# Minibinder replacements against a Sphingomonadaceae DOMON-like domain-containing protein

Target sequence: MPAYDLTPHPDHRGSAVRSIAVDARRGAGGVLRLDYRVRGAIDAVRWPEPAAHEFADLLWQHSCFEAFIGARGAAGYREYNLSPSSRFAIYAFDGHRDGMRNAADAIVTGQHFSRTADEARMSAVVRLDGLAQAPLWEVGLTMVIEEMSGAKALWALAHPEGTPDFHARDCFVARLAAPDAP

Starting binder: MSDKKKAFSLAEAYKDHKGTITYLIAPLEGVTEKEAREIFDAVASFYKSKGYSFLLKLFDKDNGNVILLKKREN

Predicted starting complex, target first:
């Protein structure tokens, strides 16, 4: 199964993380399975403490695992944010940063976080019922890294030129096809 | 302490002898506060018996308040 390698934005590289790889797999019923592997000087990253598993806003202000999913041919998309703390948010958009609202039909399960001095791992299963019927998902994979210094590194599969923008649709470059129906 | 059954959450981080820090978040639903506190104490005692460093928080899910917090280094 191919892993997706993220790259840091040239103007927001940071210094702590050497590499981020993501396994992203689409299952039946609108299921997305994610496994992020972050390697580097992991103790130089500020990691949120554990908390109750619940929806929360503004998770991206700290170290946060993210993905963006849109159906091919549709302007809208979903964004999810997964905190190491177990808190999560899933938002729906009608177009580039337009019409933002909570995605009430989304479920996050199996969320696990662990780390050593050299590697942090985050896994989760997200179910997006509203996208289950789309034959092809266009997916952006991103991460915010907050370093102990306060600096933030912005990692993504692809970055637009100039100012960082994880929501840029041209950067949703992973393609995840619906599984064949029996 | 009330015998009313409620929802709580136990949020944990522990460091094993290999130096791996693992987060665990467990819902504690349909239990009294007394029962939730007993579970908290049992988990703390388990980590102490293993010699793990740990952080434990017990949340009341109705209001989000932290009821108990314990941190141990060493």
């Amino acid at each position: 199964m191919p892993a997706y390698d993220l790259t840091p934005h040239p103007d927001h590289r940071g210094s702590a993380v050497r590499s981020i790889a993501v396994d992203a797999r689409r299952g039946a019923g609108g299921v997305l399975r994610l496994d992020y592997r972050v390697r580097g000087a992991i103790d130089a990253v500020r990691w949120p403490e554990p908390a109750a598993h619940e929806f929360a806003d503004l998770l991206w202000q700290h170290s946060c695992f993210e993905a963006f999913i849109g159906a091919r041919g549709a302007a809208g998309y979903r964004e999810y944010n997964l905190s190491p703390s177990s808190r999560f948010a899933i938002y729906a958009f009608d177009g580039h940063r337009d019409g933002m609202r909570n995605a009430a039909d989304a479920i996050v399960t199996g969320q696990h976080f662990s780390r050593t001095a050299d590697e942090a791992r985050m896994s989760a299963v997200v179910r997006l019922d509203g996208l289950a019927q789309a034959p092809l998902w266009e997916v952006g994979l991103t991460m915010v890294i907050e370093e102990m210094s306060g600096a933030k590194a912005l990692w993504a599969l692809a970055h637009p030129e100039g100012t960082p923008d994880f929501h840029a649709r041209d950067c949703f470059v992973a393609r995840l096809a619906a599984p064949d129906a029996p | 302490m009330s015998d009313k059954k409620k929802a709580f959450s136990l949020a944990e981080a522990y460091k094993d002898h290999k130096g791996t820090i693992t987060y665990l978040i467990a819902p504690l639903e349909g239990v009294t506060e007394k029962e939730a506190r007993e579970i908290f104490d049992a988990v703390a005692s388990f980590y102490k018996s293993k010699g793990y460093s740990f952080l434990l928080k017990l949340f009341d899910k109705d209001n989000g308040n932290v009821i108990l917090l314990k941190k141990r280094e060493n």

All structures and binding outcomes here are computed predictions, with no affinity measurements behind them.

## S to T at position 9, K to Q at position 61

This pair moves predicted binding upward from the starting design and becomes the baseline. Binder T9, in strand 1, rests against target A52 as serine did. Loop residue Q61 gives up lysine's faint contact with target A52 and H53, while binder I25 now reaches target P50. Either replacement could be responsible.

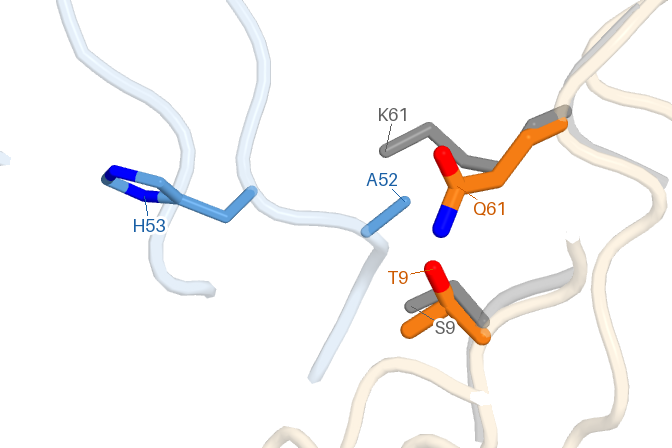
The T9 and Q61 replacements near target A52 and H53, with old side chains gray, new ones orange and the target blue. Throughout, dashed lines are the polar contacts of just the one model drawn; a bond that most other predictions lack is treated as absent in the text.

## E to R at position 12, I to M at position 25

Against the baseline, the predicted outcome is a loss. Binder R12 still only grazes target P50, and M25, in strand 2, keeps isoleucine's contacts with target P50 and S86. However, binder Y23 no longer rests on target P48, perhaps because flexible methionine supports the neighboring packing less well.

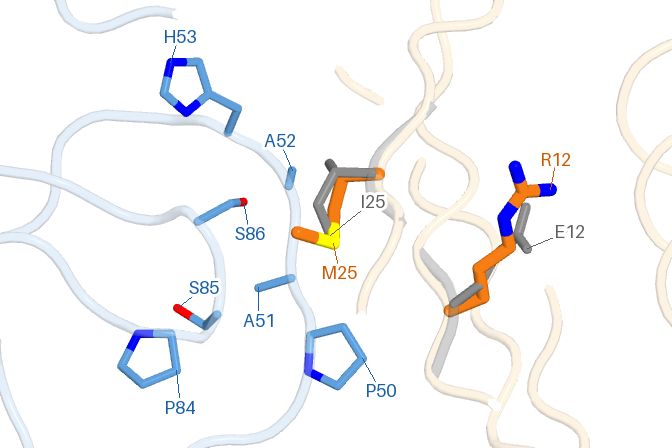
The M25 and R12 replacements near target P50 and S86.

## E to P at position 12, I to A at position 25

This candidate loses much of its predicted affinity, and its placement on the target is unreliable. Proline may disrupt binder strand 1, while alanine removes most of the side chain that met target P50 and S86.

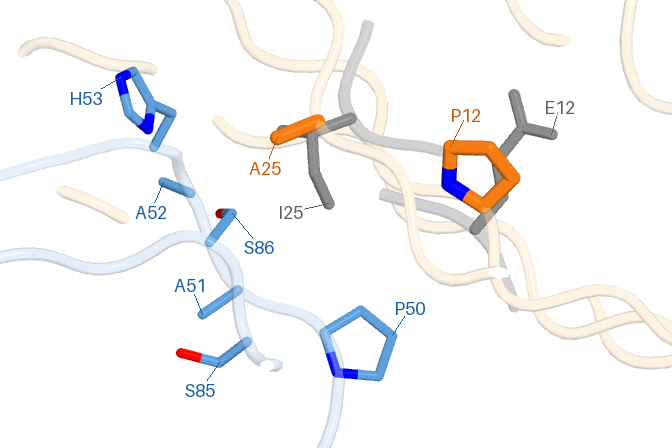
The A25 and P12 replacements near target P50 and S86.

## G to Y at position 19, T to Q at position 20

With both in place, the binder is predicted to fall far short of the baseline, with no dependable binding mode. In the baseline's strand 2, G19 skims target R115 and T116, and T20 lies against T116. Larger side chains may crowd this end of the strand.

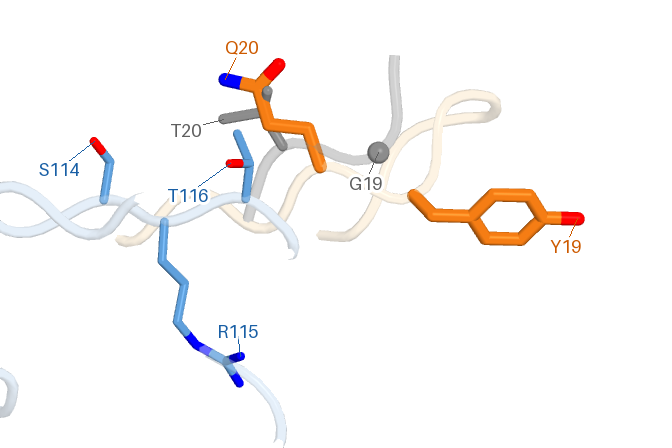
The Q20 and Y19 replacements near target R115 and T116.

## M to L at position 1, I to T at position 25

Predicted binding moves sharply downward. Binder position 1 has no lasting target contact either way. T25 hydrogen-bonds to target S86 and the A51 backbone and touches A52, but leaves P50, and binder Y23 loses its packing with target P48. The polar contacts seem a poor exchange for isoleucine's hydrophobic fit.

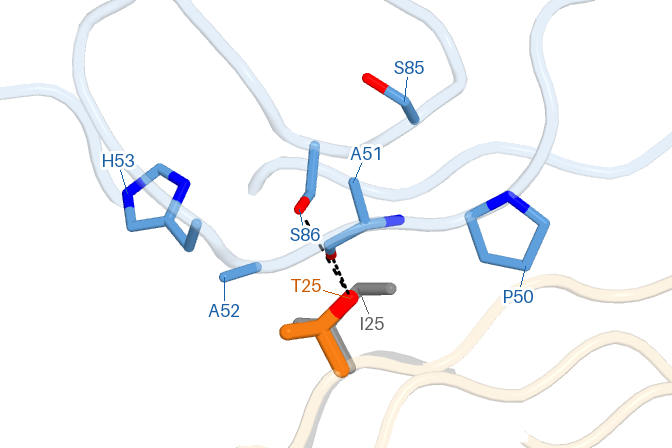
The T25 replacement near target P50, A51, A52 and S86.

## Y to K at position 23, L to H at position 55

The predicted result is a large loss, with no trustworthy placement. The baseline's Y23, in strand 2, nestles among target P48, E49, P50, P84, S85 and F113, and hydrogen-bonds to the P48 backbone. Lysine probably cannot stand in for that ring. Histidine also makes strand 3 more polar where binder L55 covered target E49 and P50.

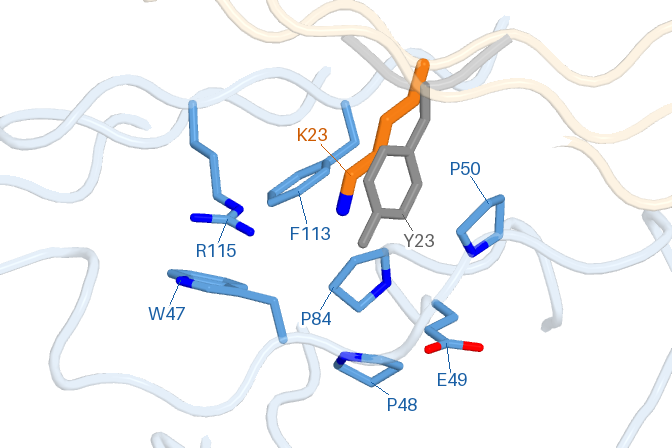
The K23 replacement, laid onto the baseline's pose, near target P48, P50 and F113.

## A to L at position 13, F to M at position 59

This candidate's modelled affinity drops steeply, and its binding mode is uncertain. Binder A13 sat against target P50, where leucine may be too bulky. Methionine removes the flat ring that binder F59 laid over target A51 and A52. Either could matter.

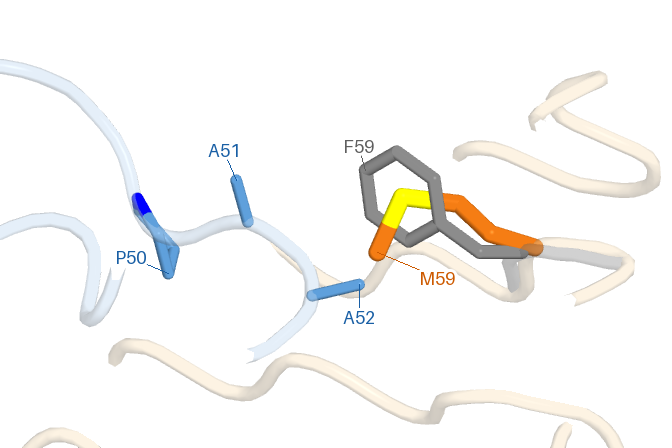
The M59 replacement, laid onto the baseline's pose, near target P50, A51 and A52.

## Y to H at position 23, I to L at position 25

With this pair, the binder is expected to trail the baseline badly, and it finds no convincing position. Binder H23 lacks tyrosine's reach toward the target P48 backbone. L25 stays hydrophobic, but its different branching may fit target P50 and S86 less well.

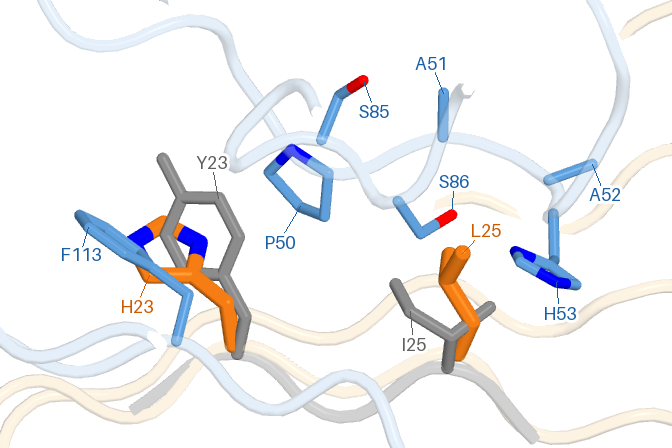
The H23 and L25 replacements, laid onto the baseline's pose, near target P50, S86 and F113.

## Y to I at position 23, K to H at position 57

The predicted direction is steeply downward, and the complex cannot be modelled reliably. Binder I23 has neither tyrosine's ring nor its hydroxyl. H57, shorter and mostly neutral, is unlikely to keep lysine's salt bridge from strand 3 to target E49.

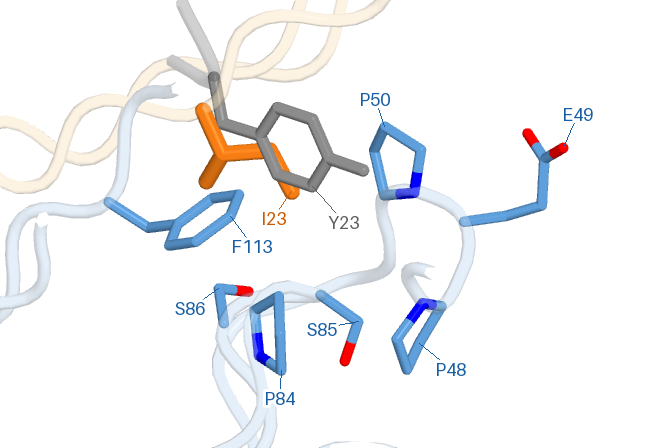
The I23 replacement near target P48, P50, P84 and F113.

## E to A at position 12

The predicted outcome is a gain, making this candidate the baseline. Binder A12 only brushes target P50, as glutamate did, but binder K57 adds a hydrogen bond to the P50 backbone. Removing a negative charge may ease the approach to the loop carrying target E49.

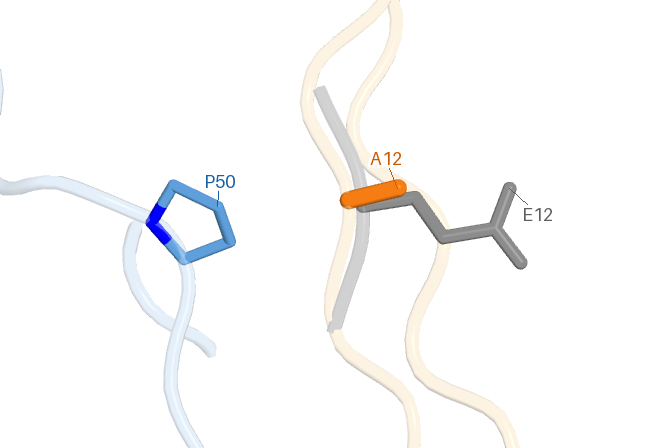
The A12 replacement near target P50.

## T to V at position 9, L to Y at position 55

This candidate loses a great deal of predicted affinity. Binder V9 keeps the contact with target A52. Y55 hydrogen-bonds to target E49 and lies against P50, where leucine rested on E49, but binder K57 loses its bond to the P50 backbone. The larger ring may disturb that lysine.

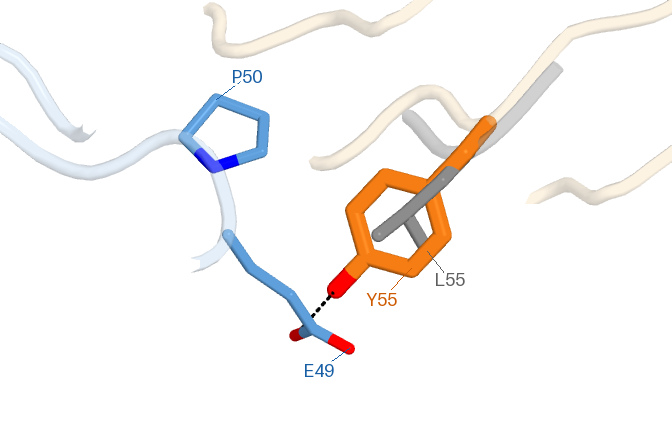
The Y55 replacement near target E49 and P50.

## A to F at position 12, A to R at position 13

So changed, the binder is predicted to underperform the baseline. Binder F12 remains marginal to target P50, while R13 keeps its P50 contact and adds a salt bridge to target E49. However, binder Y23 loses packing with target P48 and S85, and binder L55 with E49, suggesting that the added bulk unsettles the fit.

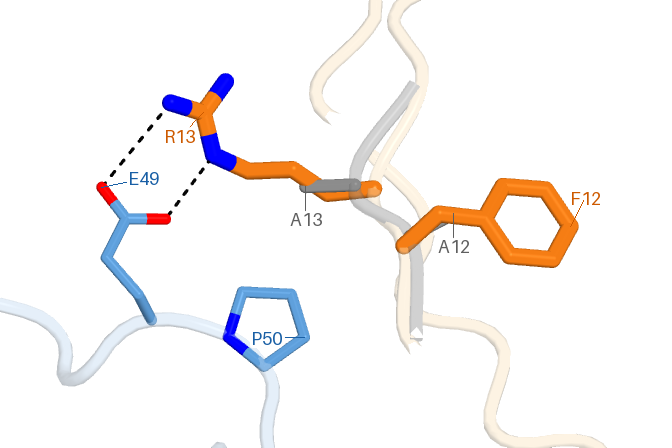
The R13 and F12 replacements near target E49 and P50.

## I to T at position 21, V to K at position 66

Predicted binding moves upward, and both replacements join the baseline. Binder T21 retains isoleucine's packing and backbone pairing with target R115, and loop position 66 still makes no lasting target contact. Elsewhere, binder F59 and N65 settle against target A52, and N65 hydrogen-bonds to target E54. The benefit may be indirect and cannot be assigned to either replacement.

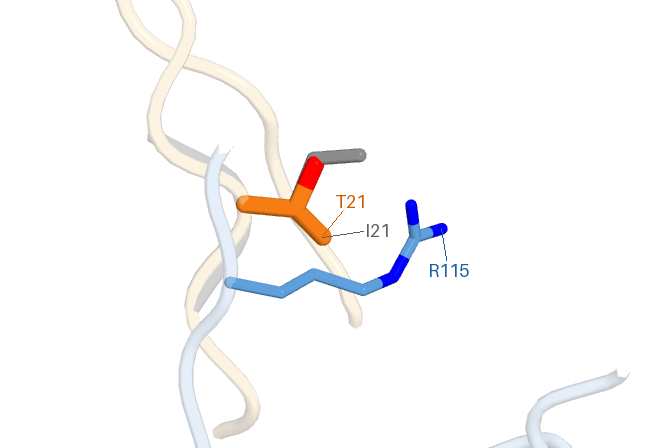
The T21 replacement near target R115.

## K to E at position 57

Compared with the baseline, the computed outcome is a loss. Binder K57 formed a salt bridge with target E49 and a hydrogen bond to the P50 backbone. Glutamate forfeits both and puts a negative charge beside E49, so repulsion probably contributes.

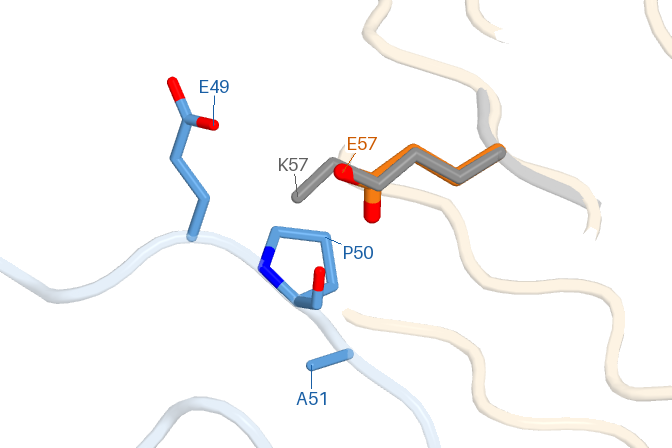
The E57 replacement near target E49 and P50.

## A to Y at position 13, N to L at position 65

This candidate loses predicted affinity. Binder Y13 still meets target P50, but binder Y23 slips off target S85. L65 keeps asparagine's packing with target A52 and E54 but cannot make its hydrogen bond to E54. Crowding or the missing bond could explain the decline.

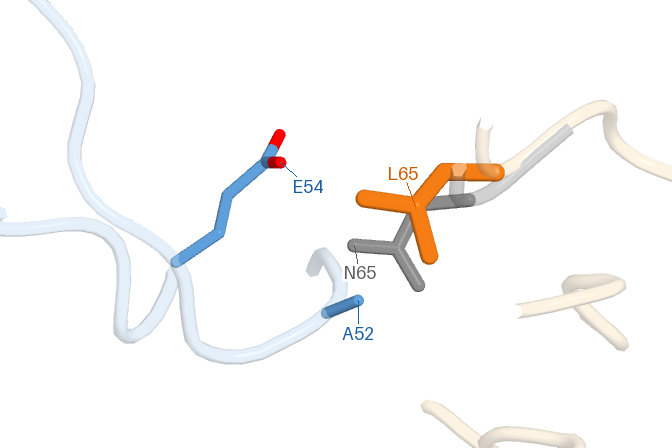
The L65 replacement near target A52 and E54.

## A to L at position 12, I to T at position 25

With these in place, the binder is expected to lag behind the baseline. Binder L12 only skims target P50, as alanine did. T25 trades isoleucine's packing with target P50 and S86 for contact with A52 and a hydrogen bond to the A51 backbone, again apparently a poor exchange.

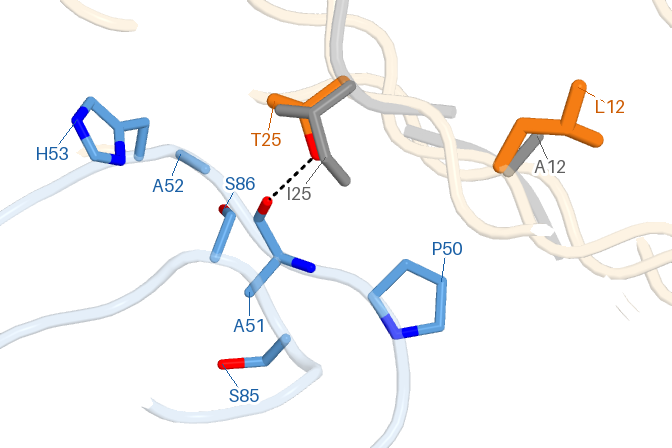
The T25 and L12 replacements near target P50, A51, A52 and S86.

## A to W at position 12, Y to V at position 23

Modelled binding moves far downward. Binder W12 gains no real hold on target P50. V23 keeps the P50 contact and backbone pairing with target F113, but loses tyrosine's other packing and its hydrogen bond to P48. Binder I25 also leaves P50. Strand pairing alone seems insufficient here.

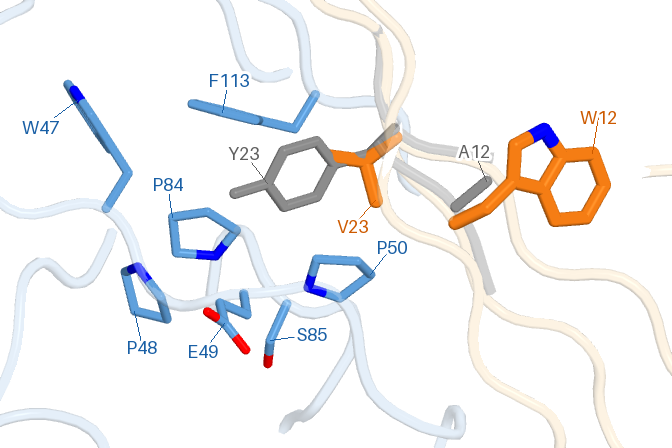
The V23 and W12 replacements near target P48, P50 and F113.

## T to Q at position 21

The predicted outcome against the baseline is a loss. Binder Q21 keeps threonine's packing and backbone pairing with target R115 and adds a hydrogen bond to it, so the contacts do not explain the decline. Beta-branched threonine may simply support the strand better.

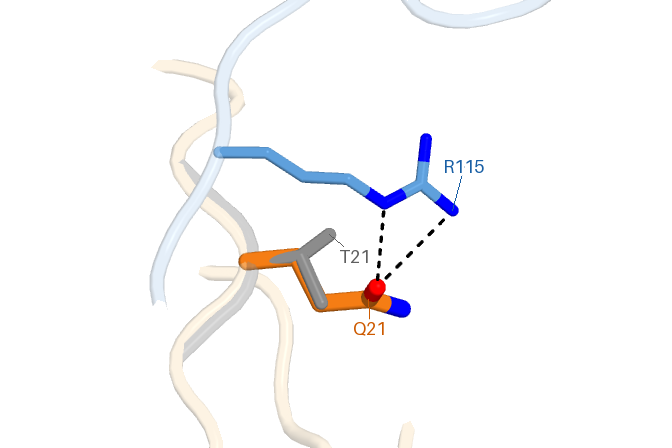
The Q21 replacement near target R115.

## The resulting design

The best design carries T9, A12, T21, Q61 and K66. Its predicted binding is far better than the starting binder's, and its interface is modelled with confidence.

Final binder: MSDKKKAFTLAAAYKDHKGTTTYLIAPLEGVTEKEAREIFDAVASFYKSKGYSFLLKLFDQDNGNKILLKKREN

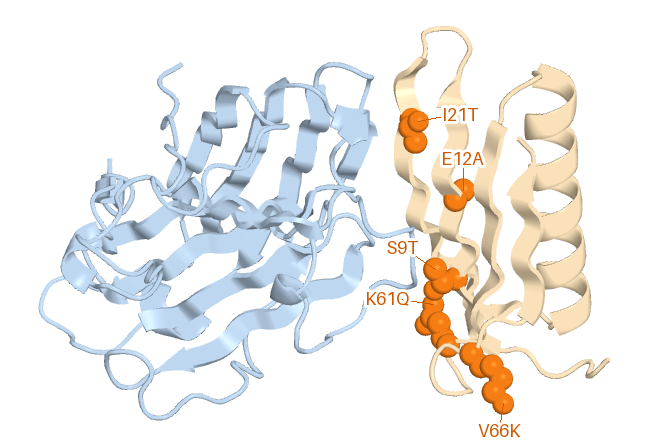
The final complex, with the target pale blue, the binder pale orange and side chains that differ from the start as orange spheres.

## What this target wants from a binder

The predictions favor a binder whose strand 2 pairs with target F113 and R115 through positions 23 and 21. Tyrosine suits position 23, where it packs broadly and hydrogen-bonds to target P48, and a beta-branched residue suits 21. Isoleucine at 25 covers target P50 and S86. Every candidate changing Y23 or I25 fares worse, although each carries a second replacement.

Along the target's E49 to E54 loop, the predictions favor compact binder residues at 9, 12 and 13, hydrophobic L55 and F59, and a hydrogen-bonding N65. Target E49 calls for positive charge, supplied by binder K57 and, in the final model, R72.

The models argue against acidic residues at binder positions 12 and 57 and, less certainly, added bulk at 13, 19, 20 and 55. They also discourage new hydrogen bonds or salt bridges that come at the cost of packing around target P48 and P50.